# Reading an antibody interface on a Disks large homolog 1 PDZ domain

An arginine sits at the very end of this target, offering a long, positively charged side chain to an antibody's light chain. The target is a PDZ domain of human Disks large homolog 1, and the binder is an antibody Fv.

Target: KVVLHRGSTGLGFNIVGGEDGEGIFISFILAGGPADLSGELRKGDRIISVNSVDLRAASHEQAAAALKNAGQAVTIVAQYR

Starting design: VH: QVQLQESGPGLVKPSETLSLTCTVSGFSISHYDWHWVRQAPGKGLEWLGVIFSDGSTYYNTPFTSRLTISVDTSKNQFSLKLSSVTAADTAVYYCARQSTQFELHWGQGTLVTVSS VL: EIVLTQSPDFQSVTPKEKVTITCRASQSVDDGLHWYQQKPDQSPKLLIKHATELDSGIPSRFSGSGSGTDFTLTINSLEAEDAATYYCQQIESLPLTFGQGTKLEIK

Every structure and binding change here is a computational prediction, not an observation. Binder residues carry H: (heavy chain) or L: (light chain), target residues have no prefix, and numbering is sequential along each chain. Each mutant is built on, and compared with, the best design so far: the incumbent.

## H:S28→T and H:H31→Y

In CDR-H1, H:S28 makes a backbone hydrogen bond to E19. H:H31 pairs backbones with G17, hydrogen-bonds to E19 and E61, and rests against H60. Predicted affinity for this pair: severely compromised.

The mutant has no reliable pose. Tyrosine may be too large for the histidine's niche, though the edits are not tested separately.

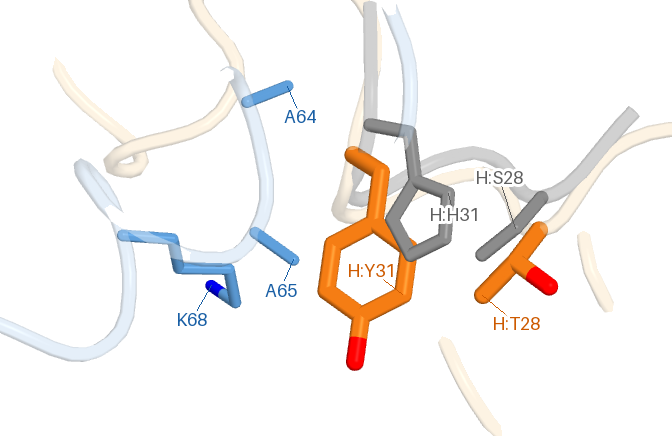
H:H31→Y and H:S28→T near A64, A65 and K68, with the binders overlaid, old side chains gray, new ones orange and target residues blue. In every panel, a dashed line is a polar contact in that particular model; the description keeps to bonds found in a majority of the models.

## H:S53→W and L:D31→Y

H:S53 in CDR-H2 hydrogen-bonds to N14 and the I15 backbone, while L:D31 in CDR-L1 forms a salt bridge with R81. Together, these changes sharply decrease the binder's predicted affinity.

No convincing complex emerges. Tryptophan probably crowds the strand that serine approaches closely, and tyrosine cannot supply aspartate's charge.

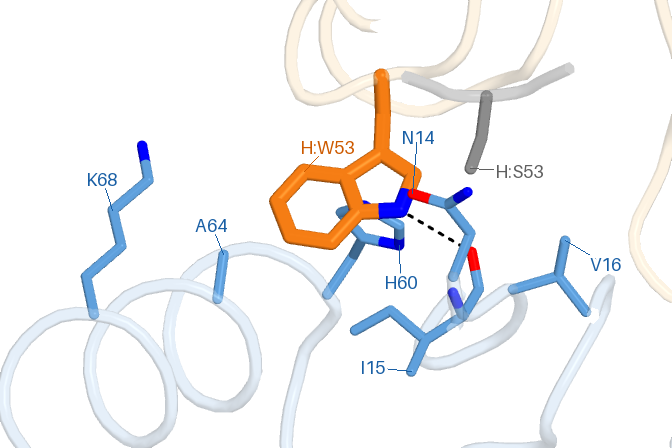
H:S53→W with N14, I15, V16 and H60.

## H:H31→Y and L:D31→S

H:H31 spans E19 and E61, and L:D31 pairs with R81. With tyrosine and serine in their places, the modelled binder may well hold the target less avidly.

Its placement is uncertain. Both mutants with H:H31→Y have now lost ground, which casts suspicion on that edit without isolating it.

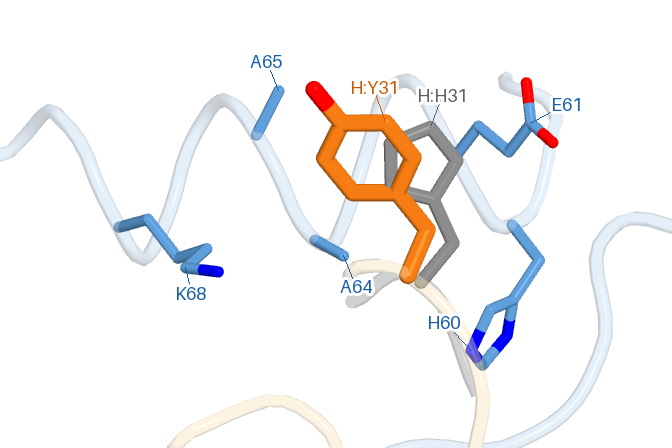
H:H31→Y near H60, E61 and A64, with the binders overlaid.

## H:D33→L and H:F102→Y

H:D33 hydrogen-bonds to S27, and H:F102 in CDR-H3 lies against S27, K43 and G44. It would seem that these edits leave computed affinity far lower.

There is no trustworthy pose to inspect. Leucine puts a greasy group beside a polar partner, and tyrosine's added hydroxyl may not fit, so either could be responsible.

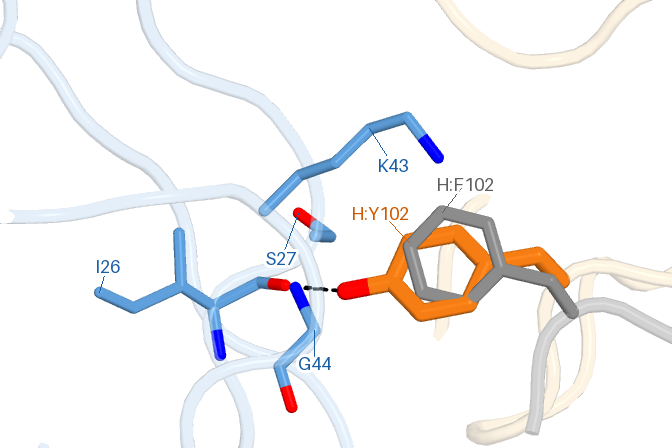
H:F102→Y with I26, S27, K43 and G44.

## H:F102→L and L:E92→D

H:F102 covers S27, K43 and G44, while L:E92 in CDR-L3 makes a backbone hydrogen bond to K43. If both side chains are trimmed this way, binding is predicted to improve greatly. This mutant becomes the incumbent.

Both positions keep their contacts. Elsewhere, L:L94 settles against F28 and L:H50 loses its hydrogen bond to R81. Smaller side chains may let the loops seat better, but neither edit can claim the credit alone.

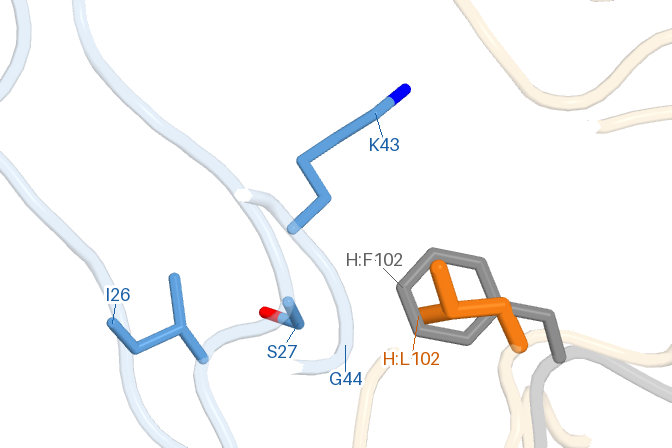
H:F102→L with I26, S27, K43 and G44.

## H:Y32→T and L:D31→L

H:Y32 lies over G17 and E19 and hydrogen-bonds to E22, while L:D31 pairs its charge with R81. The prediction: likely a poorer binder than the incumbent.

Threonine only grazes V16, and leucine only grazes Y80. The backbone bonds from H:S28 to E19 and H:H31 to G17 also vanish, despite new contacts elsewhere. The tyrosine may help hold CDR-H1 in place, though the lost salt bridge could matter too.

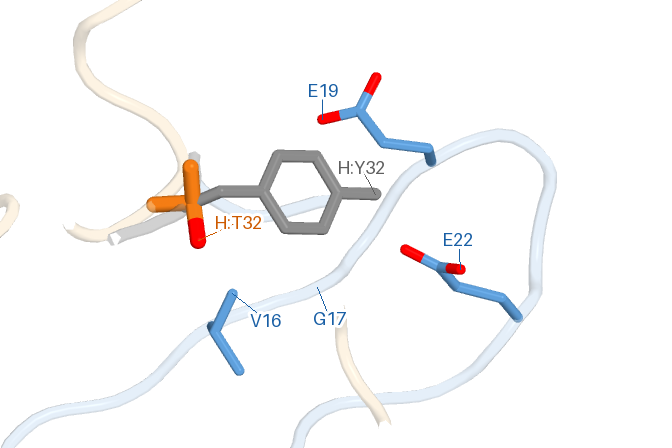
H:Y32→T with V16, G17, E19 and E22.

## H:D33→H and L:D92→W

In the incumbent, H:D33 hydrogen-bonds to N14 and S27, and L:D92 has a backbone bond to K43. Expected affinity with rings at both positions: badly compromised.

The binder finds no dependable pose. Both edits add bulk where short side chains sit close to the target, so crowding is a plausible cause.

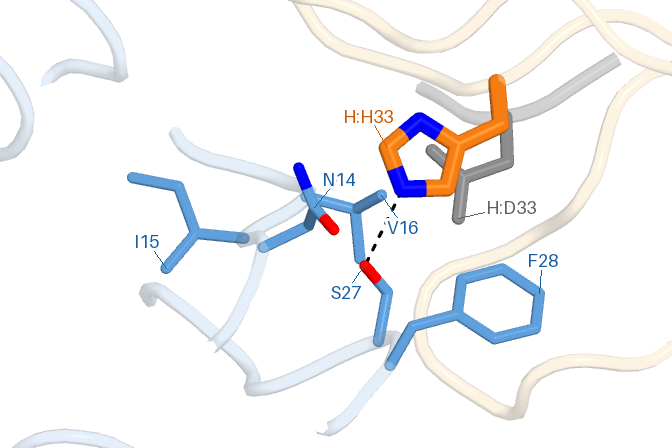
H:D33→H with N14, V16, S27 and F28.

## H:H31→L and L:I91→Y

H:H31 engages G17, E19, H60 and E61, and L:I91 makes a backbone hydrogen bond to K43. These changes decrease the binder's modelled affinity.

The antibody adopts a different pose, with leucine against E61, A64 and A65 and tyrosine just brushing F28. Leucine's side chain cannot hydrogen-bond to the glutamates, which may encourage the move, as may the larger residue in CDR-L3.

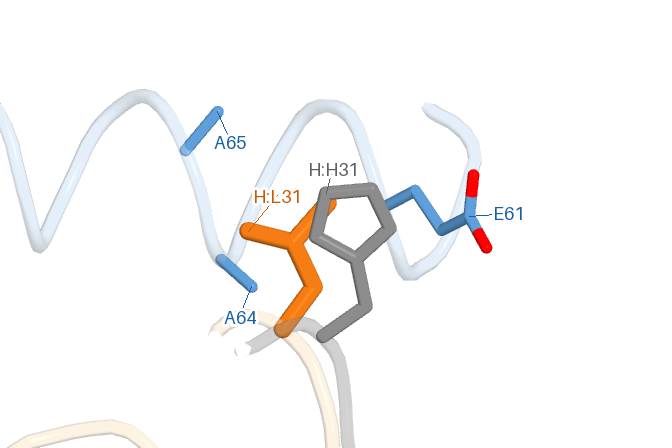
H:H31→L near E61, A64 and A65, with the binders overlaid.

## H:F27→K and L:H50→D

H:F27 hardly reaches E19, while L:H50 in CDR-L2 leans on R81. With these edits, the binder may well bind just as before, according to the prediction. The incumbent stays.

Aspartate forms a salt bridge with R81, lysine skims E19 and E22, and H:T100 loses contact with V16. Pairing charges costs them some surrounding water, which may cancel the benefit.

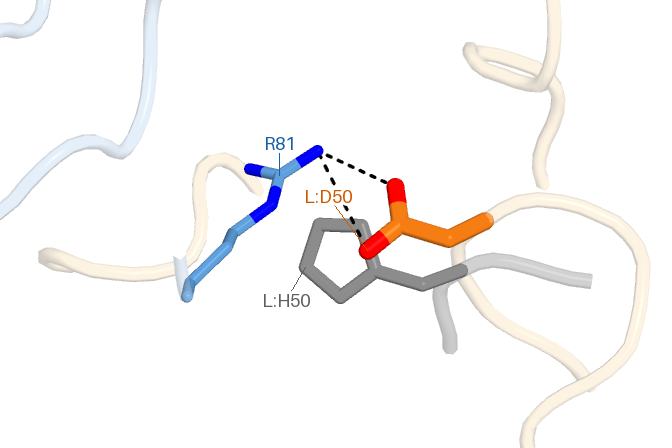
L:H50→D beside R81.

## H:I29→V and L:H50→Y

H:I29 in CDR-H1 has no lasting target contact, and L:H50 rests on R81. It would seem that this pair leaves predicted affinity higher, and both edits are carried forward.

Tyrosine also rests on R81, and valine stays off the target. H:D33 gains contact with V16, and H:D54 gains a hydrogen bond to N14. Valine might adjust the loop from within, or tyrosine might suit arginine better; the contacts do not settle it.

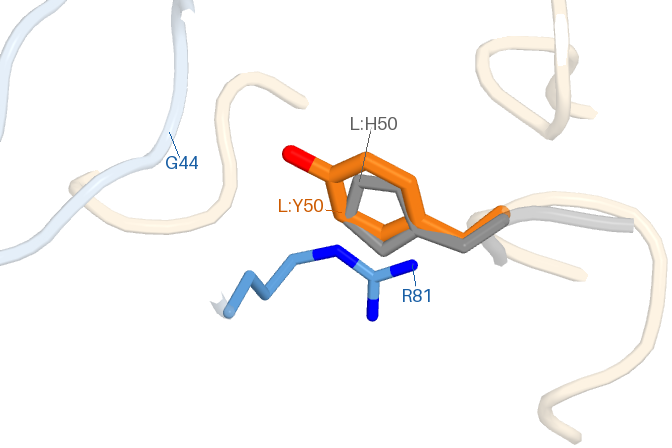
L:H50→Y with G44 and R81.

## H:S56→T and L:Y50→H

H:S56 in CDR-H2 brushes N14, and L:Y50 lies against R81. If threonine and histidine are introduced, binding is expected to stay about the same. Neither is kept.

Histidine still meets R81, while threonine makes no stable contact. N14 trades its hydrogen bond with H:D54 for bonds with H:D33 and H:S53. This hints that tyrosine alone does not explain the preceding gain.

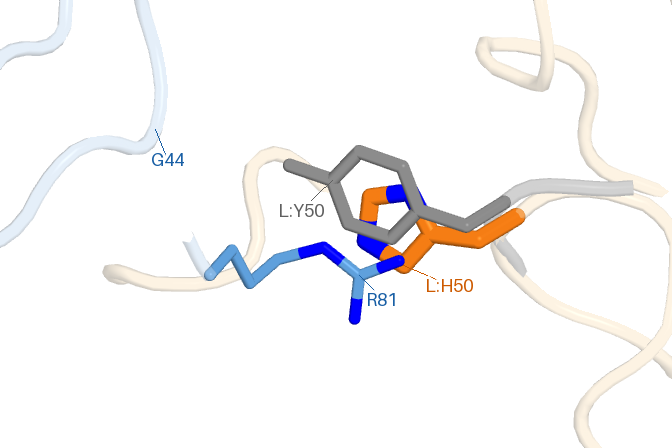
L:Y50→H with G44 and R81.

## L:G32→S and L:Y50→H

L:G32 in CDR-L1 has no persistent partner on the target, whereas L:Y50 touches R81. The computed verdict: likely on par with the incumbent, which stays.

Serine also remains uninvolved. Histidine adds a hydrogen bond to R81 as L:D31 loses its salt bridge there, so the changes may offset each other.

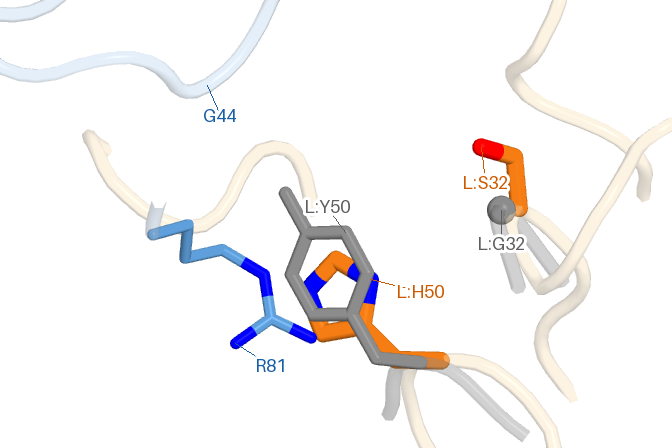
L:Y50→H and L:G32→S with G44 and R81.

## H:S56→D and H:T100→N

H:S56 sits at the edge of N14, while H:T100 in CDR-H3 nestles against V16, E22 and F25. Predicted affinity for this mutant: compromised.

Asparagine keeps F25 and hydrogen-bonds to E22 but leaves V16, and aspartate finds no steady partner. Threonine's methyl group may suit this partly nonpolar patch better, although the added negative charge could also carry a cost.

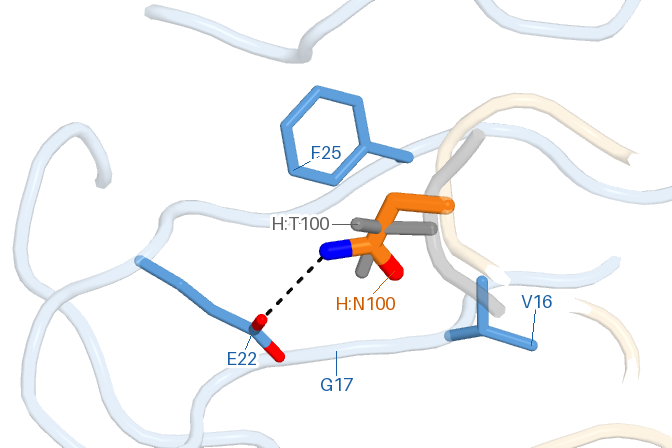
H:T100→N with V16, G17, E22 and F25.

## H:H31→R and L:Y50→D

H:H31 hydrogen-bonds to E19 and E61, and L:Y50 rests against R81. Placing complementary charges at both sites greatly decreases the binder's predicted affinity.

Yet the salt bridges form: arginine with E19 and E61, aspartate with R81. Meanwhile, L:D31 loses its bridge to R81, H:L102 leaves G44, and H:D54 loses its bond to N14. Since aspartate at L:50 is tolerated in an earlier mutant, arginine is the likelier culprit, perhaps because its length disturbs the wider fit.

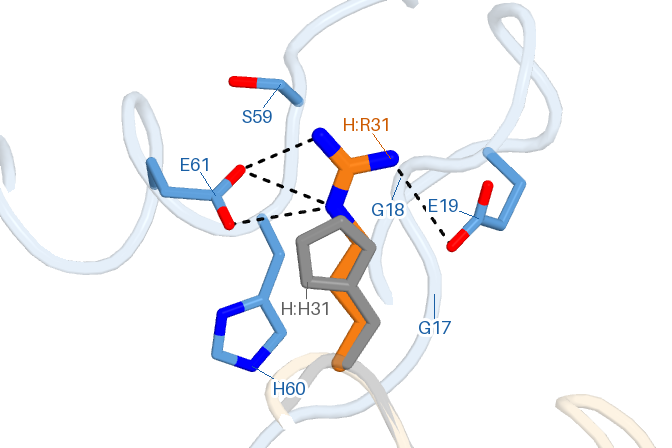
H:H31→R with G17, E19, H60 and E61.

## H:D33→S and L:L94→M

H:D33 touches V16 and hydrogen-bonds to S27, while L:L94 in CDR-L3 lies against F28. With these edits, the modelled binder may well hold on just as before. The incumbent stands.

Methionine keeps the F28 contact, and serine only skims V16 and S27. New contacts, including a salt bridge from L:D31 to R42, may compensate. A small polar residue seems sufficient at H:33.

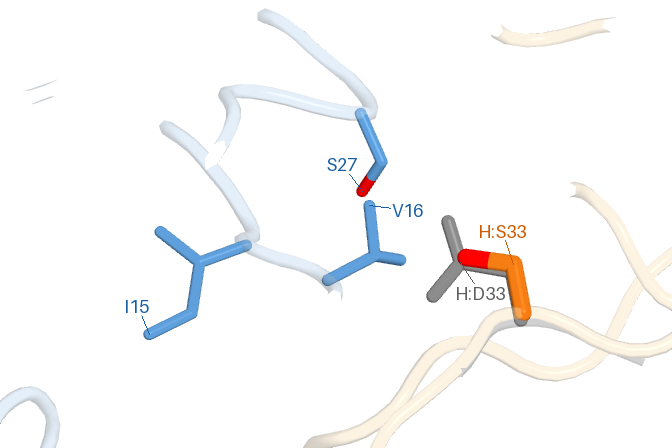
H:D33→S with I15, V16 and S27.

## H:S28→T and H:Q101→T

H:S28 has its backbone bond to E19, and H:Q101 in CDR-H3 makes no sustained target contact. It would seem that the threonines leave computed affinity higher. This mutant becomes the incumbent.

H:T28 keeps the backbone bond and adds a side-chain hydrogen bond to E19, while H:T101 stays off the target. The added bond may help, as could a change in CDR-H3 shape. The result also points to H:H31→Y as the first mutant's problem.

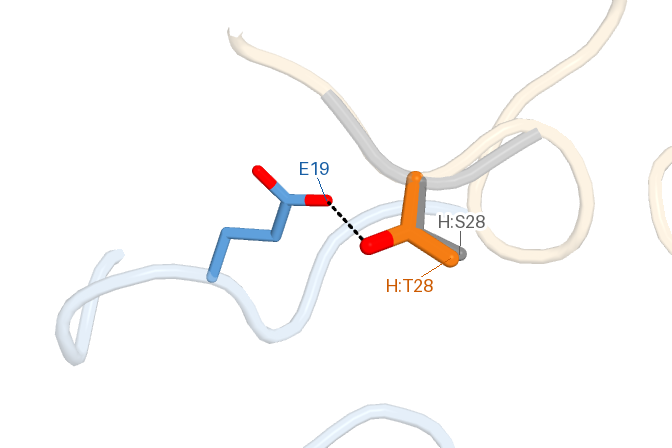
H:S28→T beside E19.

## H:D54→S and L:Y50→H

H:D54 now only grazes N14, and L:Y50 still lies on R81. If these edits are introduced, predicted binding stays about the same, so neither is carried forward.

Serine is just as peripheral as aspartate, and histidine both touches and hydrogen-bonds to R81. Either ring appears to serve there.

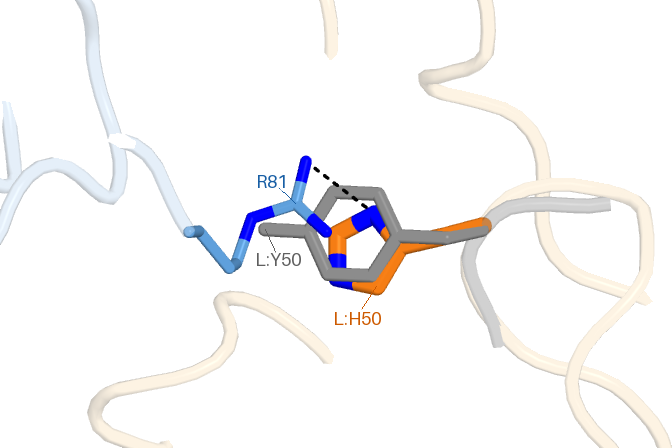
L:Y50→H beside R81.

## The resulting design

The best design combines H:S28→T, H:I29→V, H:Q101→T, H:F102→L, L:H50→Y and L:E92→D. It is predicted to bind far better than the start, with a confidently modelled interface.

Final design: VH: QVQLQESGPGLVKPSETLSLTCTVSGFTVSHYDWHWVRQAPGKGLEWLGVIFSDGSTYYNTPFTSRLTISVDTSKNQFSLKLSSVTAADTAVYYCARQSTTLELHWGQGTLVTVSS VL: EIVLTQSPDFQSVTPKEKVTITCRASQSVDDGLHWYQQKPDQSPKLLIKYATELDSGIPSRFSGSGSGTDFTLTINSLEAEDAATYYCQQIDSLPLTFGQGTKLEIK

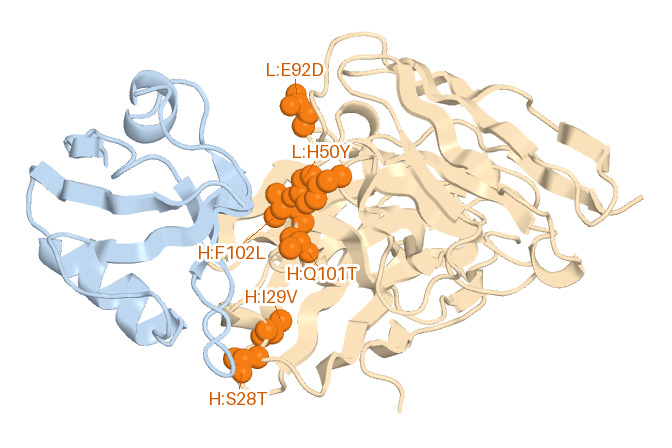
The whole final complex, with the target pale blue, the binder pale orange and side chains that differ from the start as orange spheres.

## What this target wants

The predictions favor a CDR-H1 that hydrogen-bonds to the target's glutamates: threonine at H:28 for E19, histidine at H:31 between E19 and E61, and tyrosine at H:32 for E22. Along the strands, they favor small polar residues at H:33 and H:53, facing N14, I15 and S27.

Close packing supplies much of the rest, with H:F52 and L:L94 on F28, H:T100 on F25, and leucine at H:102 against S27, K43 and G44. That leucine is favored together with a short acidic residue at L:92, next to the backbone bond from L:I91 to K43. Around R81, the modelled interface places the acids L:D31 and L:E53 and a ring at L:50, either tyrosine or histidine.

Because the edits come in pairs, the warnings are inferences. The predictions disfavor replacing H:H31 or H:Y32, removing the charge at L:31, and putting large rings at H:33, H:53, L:91 or L:92. They also give little reason to chase extra salt bridges at the expense of the existing fit.